# A minibinder against a DUF3515 domain-containing protein

The target was a DUF3515 domain-containing protein from Nocardioidaceae.

Target sequence: MEAPPRRSDDALPAAERRACERLVADLPDAVGDQPREEVTGDELAAAWGDPPVVLRCGVGSPADFTPLSTCQEINGVLWFVPEGQITDQSADVVATSMGSLPRVEVAVPAALRPPQGILTDLSDALGAQGRTPDPDAPCG

Starting binder sequence: QSELDRLKEQLKKIEKKLDGNKIPFSKIYKAIEEYKDFAKRNKIRMSPIQALGEVVQPELGLSKEDFQIILKKLKKL

Modelled complex:
């Protein structure tokens, strides 16, 4: 199961919701040369391009994440991607920021691989925000 | 730096073992070298398997079958 659970606004702590609102408001107008697009139905989401890169802030831990999972680090942000997506060049990439809160999910369409440029731009944006360490979700 | 260097050394061992192969290893090595500056600038850390997945992209012209051959060999190292 690749998609993280959809967060409920009622379940998201108020401090995390406010941090997500600040993050989404400050996200760049372009990511990996893809222009930002309007998103409806989710105030804590952002999208770029067509097919879109989709960011969702305030998500739960990915179903595939375990204490033994490895992450790749980009500019101090730890990104978890299920190995099956790394090793299958036709798969979409769903990267989840780990080790800090709020947790951010980024879905990169297979057509926009490699994801590293996109994740770099987003790591810079996440690093510009004050992030709270999450001691309960370390990256192995 | 060190993860990309390690990947390149492991791939050279695999290349020597794949006698008569048509896999364009030289293109992979070039992609690794070109990625080094980007990885250093952005403080990127990753495992060799993650690095392989990042540098081997469709524009490299490597078939899915050849990629899986390399990946399988790499996992055995």
């Amino acid at each position: 199961m690749e998609a993280p659970p959809r967060r409920s606004d009622d379940a998201l702590p108020a401090a995390e919701r406010r941090a997500c609102e600040r993050l989404v408001a400050d996200l760049p107008d372009a990511v990996g040369d893809q222009p930002r697009e309007e998103v409806t139905g989710d105030e804590l989401a952002a999208a770029w391009g067509d097919p879109p890169v989709v960011l969702r802030c305030g998500v739960g831990s990915p179903a595939d994440f375990t204490p033994l999972s490895t992450c790749q680090e980009i500019n101090g942000v730890l990104w978890f991607v299920p190995e099956g997506q790394i090793t299958d060049q036709s798969a979409d990439v769903v990267a989840t920021s780990m080790g800090s809160l709020p947790r951010v999910e980024v879905a990169v369409p297979a057509a926009l691989r490699p994801p590293q440029g996109i994740l770099t731009d987003l790591s810079d944006a996440l690093g510009a925000q004050g992030r709270t360490p999450d001691p309960d979700a370390p990256c192995g | 730096q060190s993860e990309l260097d390690r990947l390149k050394e492991q791939l050279k061992k695999i290349e020597k073992k794949l006698d008569g192969n048509k896999i364009p290893f030289s293109k992979i090595y070039k992609a690794i070298e070109e990625y080094k500056d980007f990885a250093k600038r952005n403080k990127i850390r990753m495992s060799p398997i993650q690095a392989l997945g990042e540098v081997v992209q469709p524009e490299l012209g490597l078939s899915k079958e050849d990629f899986q051959i390399i990946l399988k060999k790499l996992k055995k190292l």

However plausible, the structures and binding effects described here were computed, not measured.

## Helices 2 and 3 and the loop between them

The first mutant combined Tyr35→Phe in the binder's helix 2 with Gln57→Glu in helix 3. The original residues lay against target Gln116 and Pro114, respectively. With both mutations applied, predicted binding was roughly maintained, and the starting design remained the incumbent, the best so far. Both replacements kept those partners, and binder Lys64 gained a salt bridge to target Asp88. The tyrosine hydroxyl appeared dispensable in this combination.

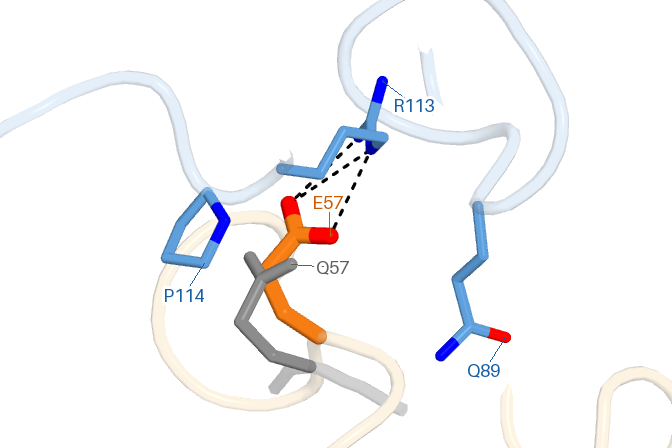
Gln57→Glu near target Gln89, Arg113 and Pro114, with the old side chain gray, the new one orange and target residues blue. In every panel, a dashed line is a polar contact in that particular model; the discussion ignores those that don't recur across predictions.

The next mutant paired Arg45→His with Gly53→Asp. Arg45, in the loop, shared a backbone hydrogen bond with target Glu73, while Gly53 grazed target Ile86. Once these were introduced, the design became a far weaker binder in the prediction and was set aside. No reliable bound arrangement emerged. Aspartate may have crowded a charge against a hydrophobic neighbor, or the loop may have needed its arginine.

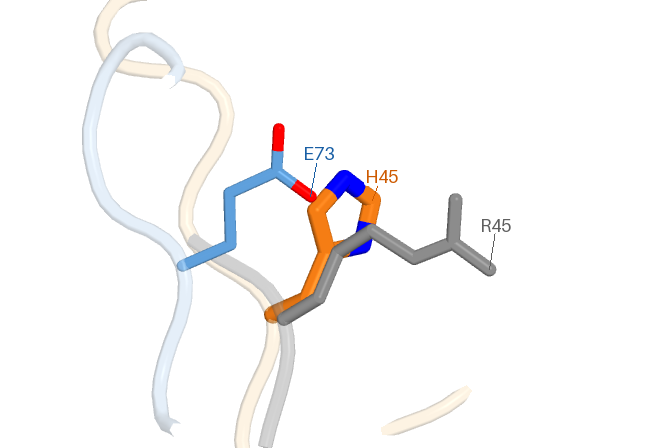
Arg45→His beside target Glu73.

Phe38→Tyr and Ile44→Val were tried together. Phe38, in helix 2, rested on target Gln116 and Thr120, and loop residue Ile44 on target Ile74. What the pair produced in the model was essentially unaltered binding, so the incumbent stayed. Tyr38 still met Gln116 and now hydrogen-bonded to Thr120, while Val44 touched both Ile74 and Gln116. These conservative changes apparently preserved the fit, though a new hydrogen bond did not guarantee a gain.

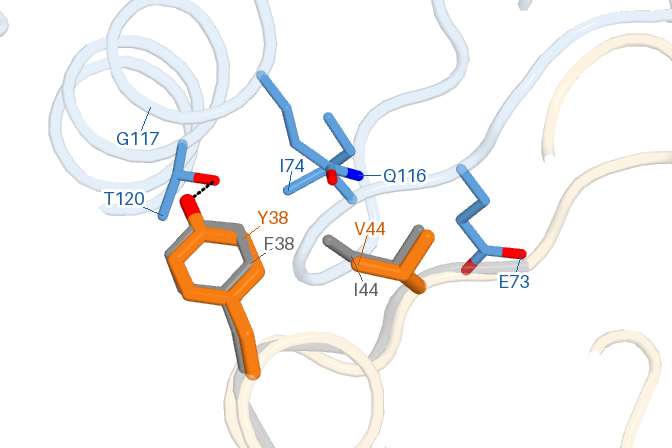
Phe38→Tyr and Ile44→Val with target Ile74, Gln116 and Thr120.

Phe38→Tyr was then combined with Glu59→Ile, at a helix 3 position lacking any persistent target contact. With these applied, predicted binding was enhanced, and this mutant became the incumbent. Tyr38 only skimmed target Gln116, Gly117 and Thr120, and Ile59 found no lasting partner. Elsewhere, binder Lys43 gained a backbone hydrogen bond with target Asn75, binder Pro58 took over target Pro114 as Gln57 moved to target Gln89, and binder Val56 lost its backbone bond to Gln89. The interface seemed to have resettled, but neither mutation could be credited alone.

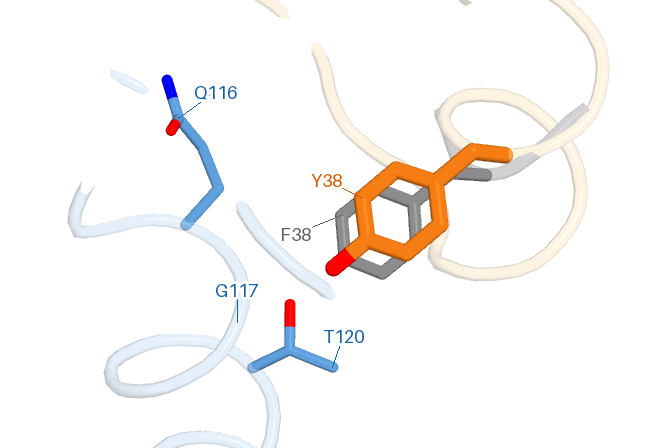
Phe38→Tyr near target Gln116, Gly117 and Thr120.

## The loop along target Gln72 to Asn75

Arg45→Leu and Gln57→Leu came next. In the new incumbent, Arg45 engaged target Glu73 through packing and a salt bridge as well as the backbone bond, and Gln57 leaned on target Gln89. Once both leucines were introduced, the design became a much weaker predicted binder and was dropped. It could not be placed on the target with confidence. Leucine can form no salt bridge or side-chain hydrogen bond, so lost polarity at either site was a possible cause.

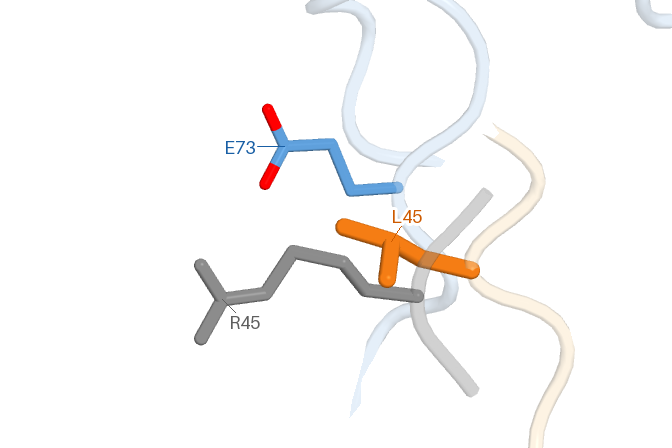
Arg45→Leu beside target Glu73.

Another mutant carried Ile44→Lys and Arg45→Trp, replacing the residues that met target Ile74 and Glu73. What they produced was far weaker computed binding, and the incumbent stood. The modelled complex was too uncertain to yield contacts. Lysine would have offered a charge to a hydrophobic partner, while tryptophan would have removed a charge that suited an acidic one. Either might have disturbed the backbone pairing between the chains.

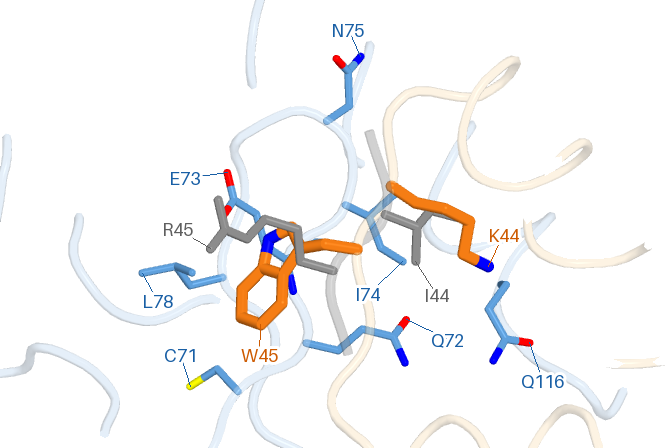
Ile44→Lys and Arg45→Trp with target Gln72, Glu73, Ile74 and Asn75.

Met46→Gln changed a single loop residue that lay against target Gln72. With it applied, binding was expected to be enhanced, and the mutation was carried forward. Gln46 kept the packing and added a hydrogen bond to Gln72. Binder Val55 also came to rest on target Gln116, and binder Pro58 on target Gln89 and Arg113. Glutamine has about the reach of methionine but ends in an amide, which probably made it a better match for the target's own amide.

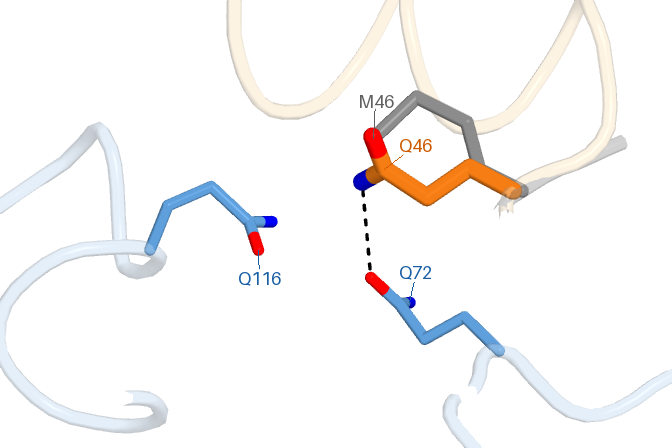
Met46→Gln with target Gln72 and Gln116.

## The target-facing sides of helices 3 and 4

Val55→Asn altered the helix 3 residue now touching target Gln116. Once it was introduced, the design became a weaker binder in the model and was not kept. Asn55 retained the contact and added a hydrogen bond to Gln116, and binder Gln68 bonded to the backbone of target Thr87. These gains did not explain the decline. The cost of stripping water from asparagine may have exceeded what its new bond returned.

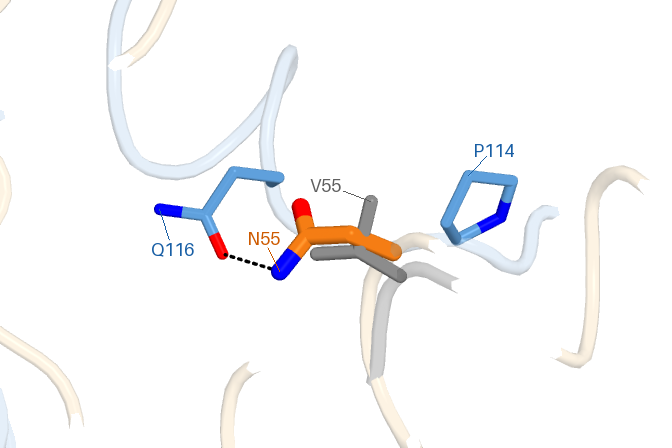
Val55→Asn near target Pro114 and Gln116.

Gln50→Lys changed a helix 3 residue in light contact with target Thr70, Cys71, Gln72 and Ile86. What it produced was much weaker predicted binding, leaving the incumbent in place. No dependable binding geometry was found. Although its contacts were slight, Gln50 had several target neighbors, and a longer, positively charged side chain may have been hard to accommodate among them.

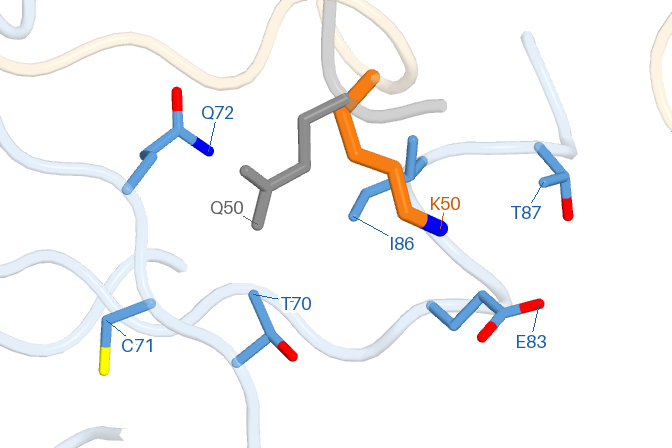
Gln50→Lys with target Thr70, Cys71, Gln72 and Ile86.

In helix 4, Phe67→Lys replaced a ring that sat against target Thr87. With this mutation applied, computed binding was sharply reduced, and the mutant was discarded. Its position on the target was left unresolved. A flexible, charged chain was probably a poor substitute for a broad nonpolar surface, whether against the threonine or within the binder's own helical bundle.

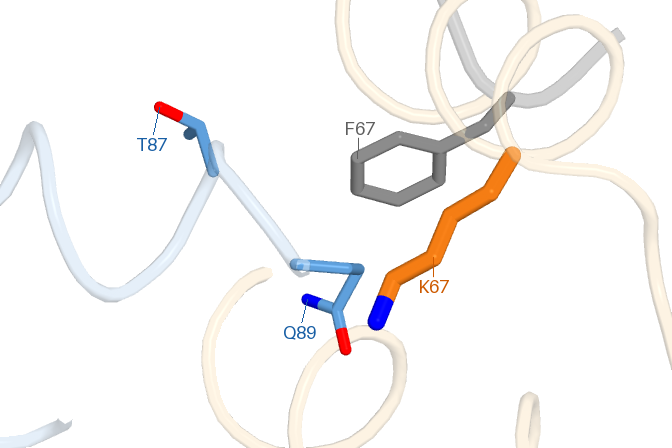
Phe67→Lys near target Thr87 and Gln89.

## Binder position 54 and the nearby loop

Glu54→Lys reversed the charge of a helix 3 residue that hydrogen-bonded to target Gln72 and Gln116 and pressed against target Ile86. Once it was introduced, the design became a far weaker predicted binder, and the incumbent was retained. No trustworthy complex was obtained. Lysine could not accept hydrogen bonds as glutamate did, and its charge may have been stranded near the target's nonpolar Val81, Ile86 and Pro115.

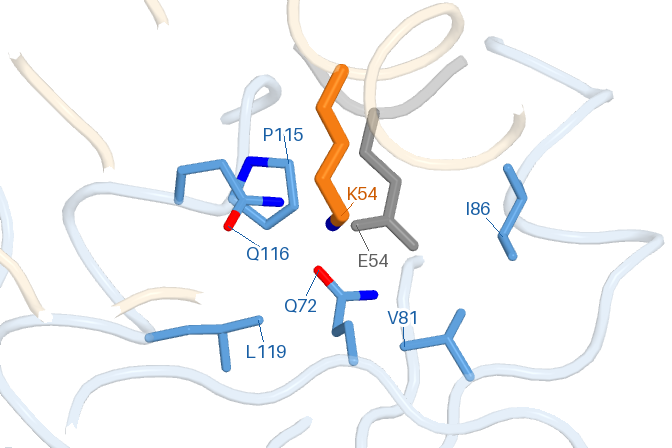
Glu54→Lys with target Gln72, Val81, Ile86, Pro115 and Gln116.

Glu54→Thr put a small, neutral side chain in place of the same glutamate. What it produced in the model was about the same binding, so it was not adopted. Thr54 touched and hydrogen-bonded to target Gln116 but gave up Gln72 and Ile86. Binder Gln57 gained contacts with target Arg113 and Pro114, while binder Val55 and Pro58 lost packing. A negative charge at position 54 thus seemed unnecessary.

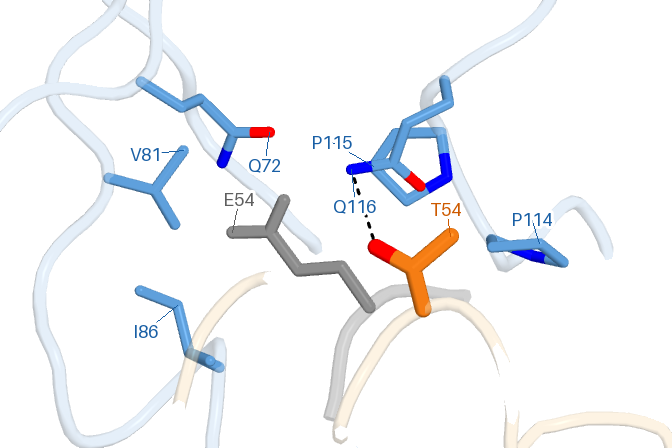
Glu54→Thr with target Gln72, Ile86, Pro115 and Gln116.

Arg45→Leu and Glu54→Lys were then combined, changing the loop's partner for target Glu73 and the helix's link to target Gln72, Ile86 and Gln116. With both applied, predicted binding was greatly reduced, and neither was kept. The binder had no well-defined placement. Since Lys54 alone had caused a large loss, this mutant said little about Leu45.

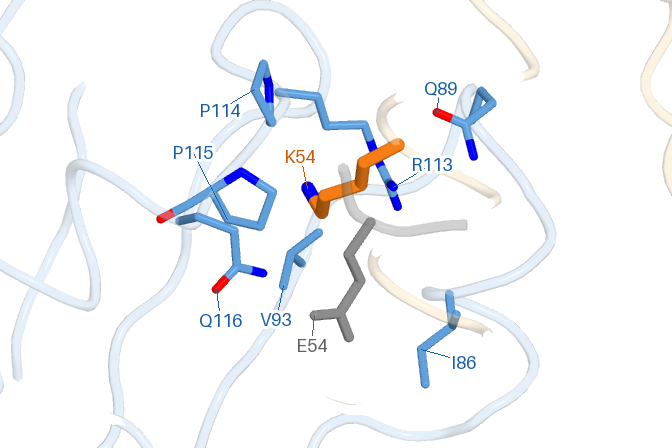
Glu54→Lys near target Ile86, Val93, Arg113 and Pro115.

Lys43→Glu was paired with Ile44→Val in the loop. Lys43 shared a backbone hydrogen bond with target Asn75, and Ile44 lay on target Ile74. Once these were introduced, the design was computed to be a much weaker binder, and the incumbent remained. New contacts could not be assigned reliably. Val44 had been tolerated earlier, so suspicion fell on the charge reversal, perhaps through repulsion from target Glu73, although Glu43 was never tested alone.

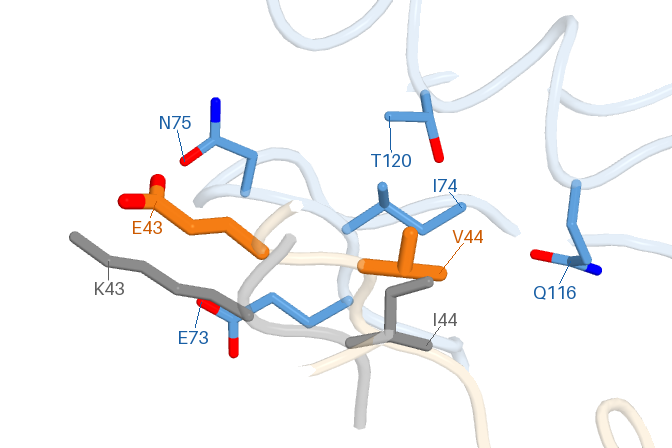
Lys43→Glu and Ile44→Val with target Glu73, Ile74 and Asn75.

Glu54→Leu exchanged the carboxylate that bonded to target Gln72 and Gln116, beside Ile86, for a branched hydrocarbon. What it produced was tighter predicted binding, and this mutant became the incumbent. Leu54 nestled against target Ile86 and Pro115, while both hydrogen bonds disappeared and binder Pro58 lost touch with target Gln89. The site apparently rewarded nonpolar bulk. On that reading, glutamate's bonds had partly paid for burying a charge, threonine was neutral but too short to gain much, and lysine brought a charge without compensation.

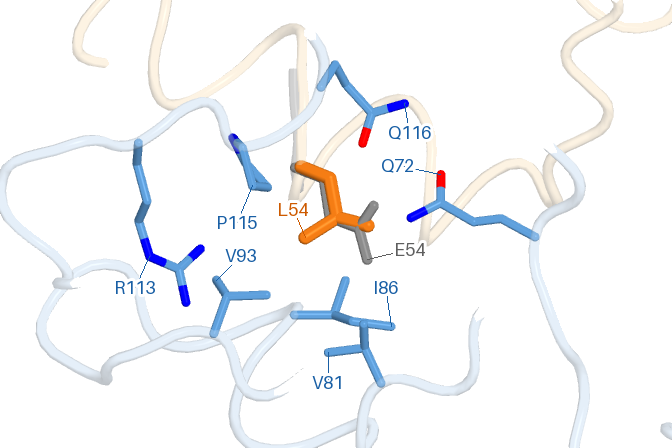
Glu54→Leu with target Gln72, Ile86, Pro115 and Gln116.

## Helix 3 and positions outside the contact surface

Ile32→Val shortened a helix 2 residue that had no consistent contact with the target. With it applied, modelled binding was more or less maintained, and the incumbent was unchanged. Val32 likewise stayed clear of the target, although binder Arg45 regained its salt bridge to target Glu73. Losing one carbon away from the interface probably disturbed little.

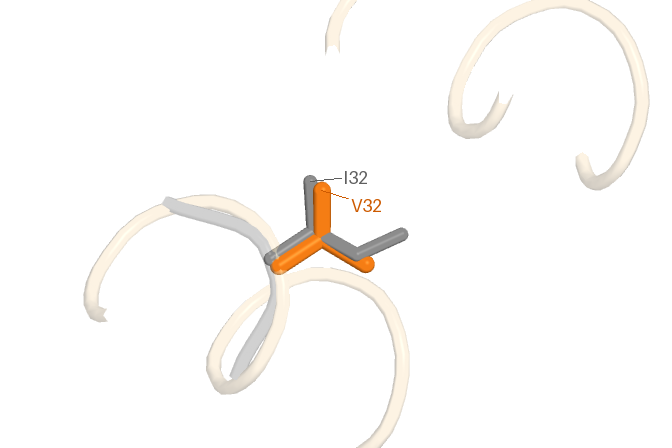
Ile32→Val, with no target residue close enough to be drawn.

Ile49→Met and Leu54→Ile were made together in helix 3. Ile49 brushed target Glu83, Ile86 and Thr87, and Leu54 sat against target Ile86 and Pro115. Once both were introduced, the design became a weaker binder by prediction and was passed over. Met49 grazed only Ile86, while Ile54 kept both of leucine's partners. Binder Gln50 lost a hydrogen bond to the backbone of target Thr70, though binder Phe67 and Gln68 gained contacts with target Gln89 and Thr87, respectively. Altered side-chain shapes may have shifted the helix, but the two effects could not be separated.

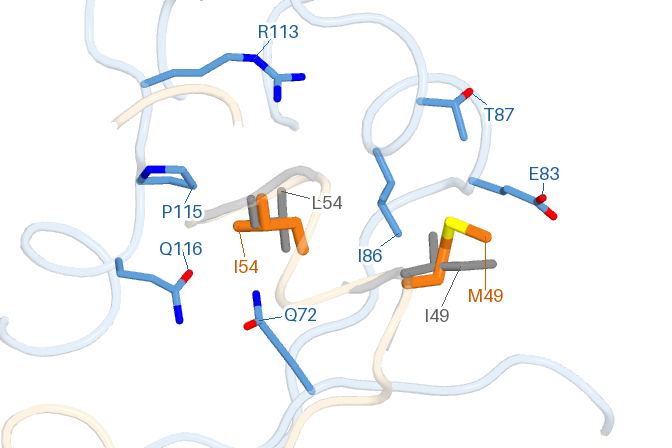
Ile49→Met and Leu54→Ile with target Glu83, Ile86, Thr87 and Pro115.

Lys13→Glu reversed a charge in helix 1, at a position with no stable target partner. What it produced was practically unaltered binding in the computation, and the incumbent was kept. Glu13 also made no lasting contact, so this charge presumably lay too far from the interface to matter.

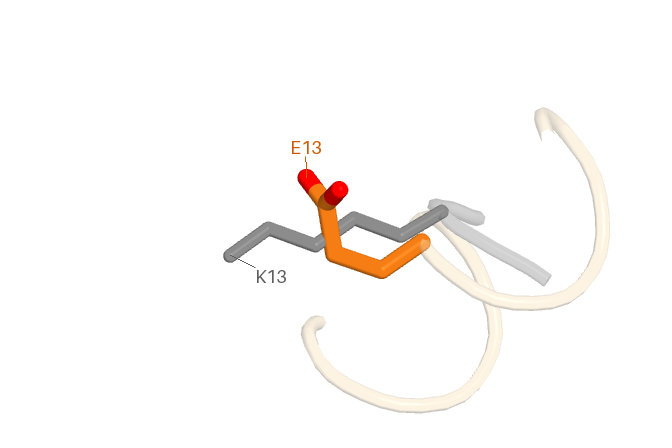
Lys13→Glu, with no target residue near enough to be shown.

## The interface as a whole

The best design carried Phe38→Tyr, Met46→Gln, Glu54→Leu and Glu59→Ile. It was predicted to bind far better than the starting design, and its interface was modelled with confidence.

Final binder sequence: QSELDRLKEQLKKIEKKLDGNKIPFSKIYKAIEEYKDYAKRNKIRQSPIQALGLVVQPILGLSKEDFQIILKKLKKL

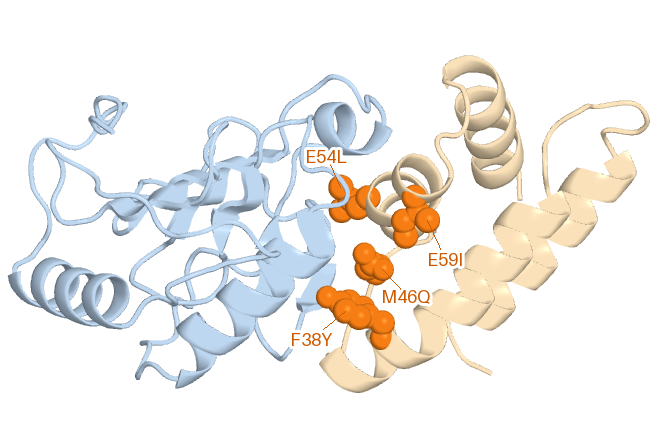
The final complex, with the target pale blue, the binder pale orange and side chains that differ from the start as orange spheres.

The predictions favored a binder that paired its backbone with the target's, through binder Asn42 and Lys43 at target Asn75 and binder Arg45 at target Glu73. Along this stretch they favored a nonpolar residue at position 44 against target Ile74 and a glutamine at 46 against target Gln72. Nearby, the aromatic Tyr38 hydrogen-bonded to target Thr120.

In helix 3, the clearest preference was for leucine at 54, against target Ile86 and Pro115. Around it, binder Gln50 bonded to the backbone of target Thr70, Gly53 and Gln57 bonded to target Gln89, Val55 covered target Gln116, and Pro58 met target Arg113 and Pro114. Helix 4 supplied nonpolar Phe67 and Leu71 against target Thr87, and Lys75 for a salt bridge with target Glu83.

The predictions disfavored lysine at binder positions 50, 54 and 67, and asparagine at 55. Replacing Arg45 or placing new charges at 43, 44 or 53 also looked risky, though that evidence came only from double mutants. Overall, they favored side chains matched to their surroundings in size and polarity over the mere addition of hydrogen bonds.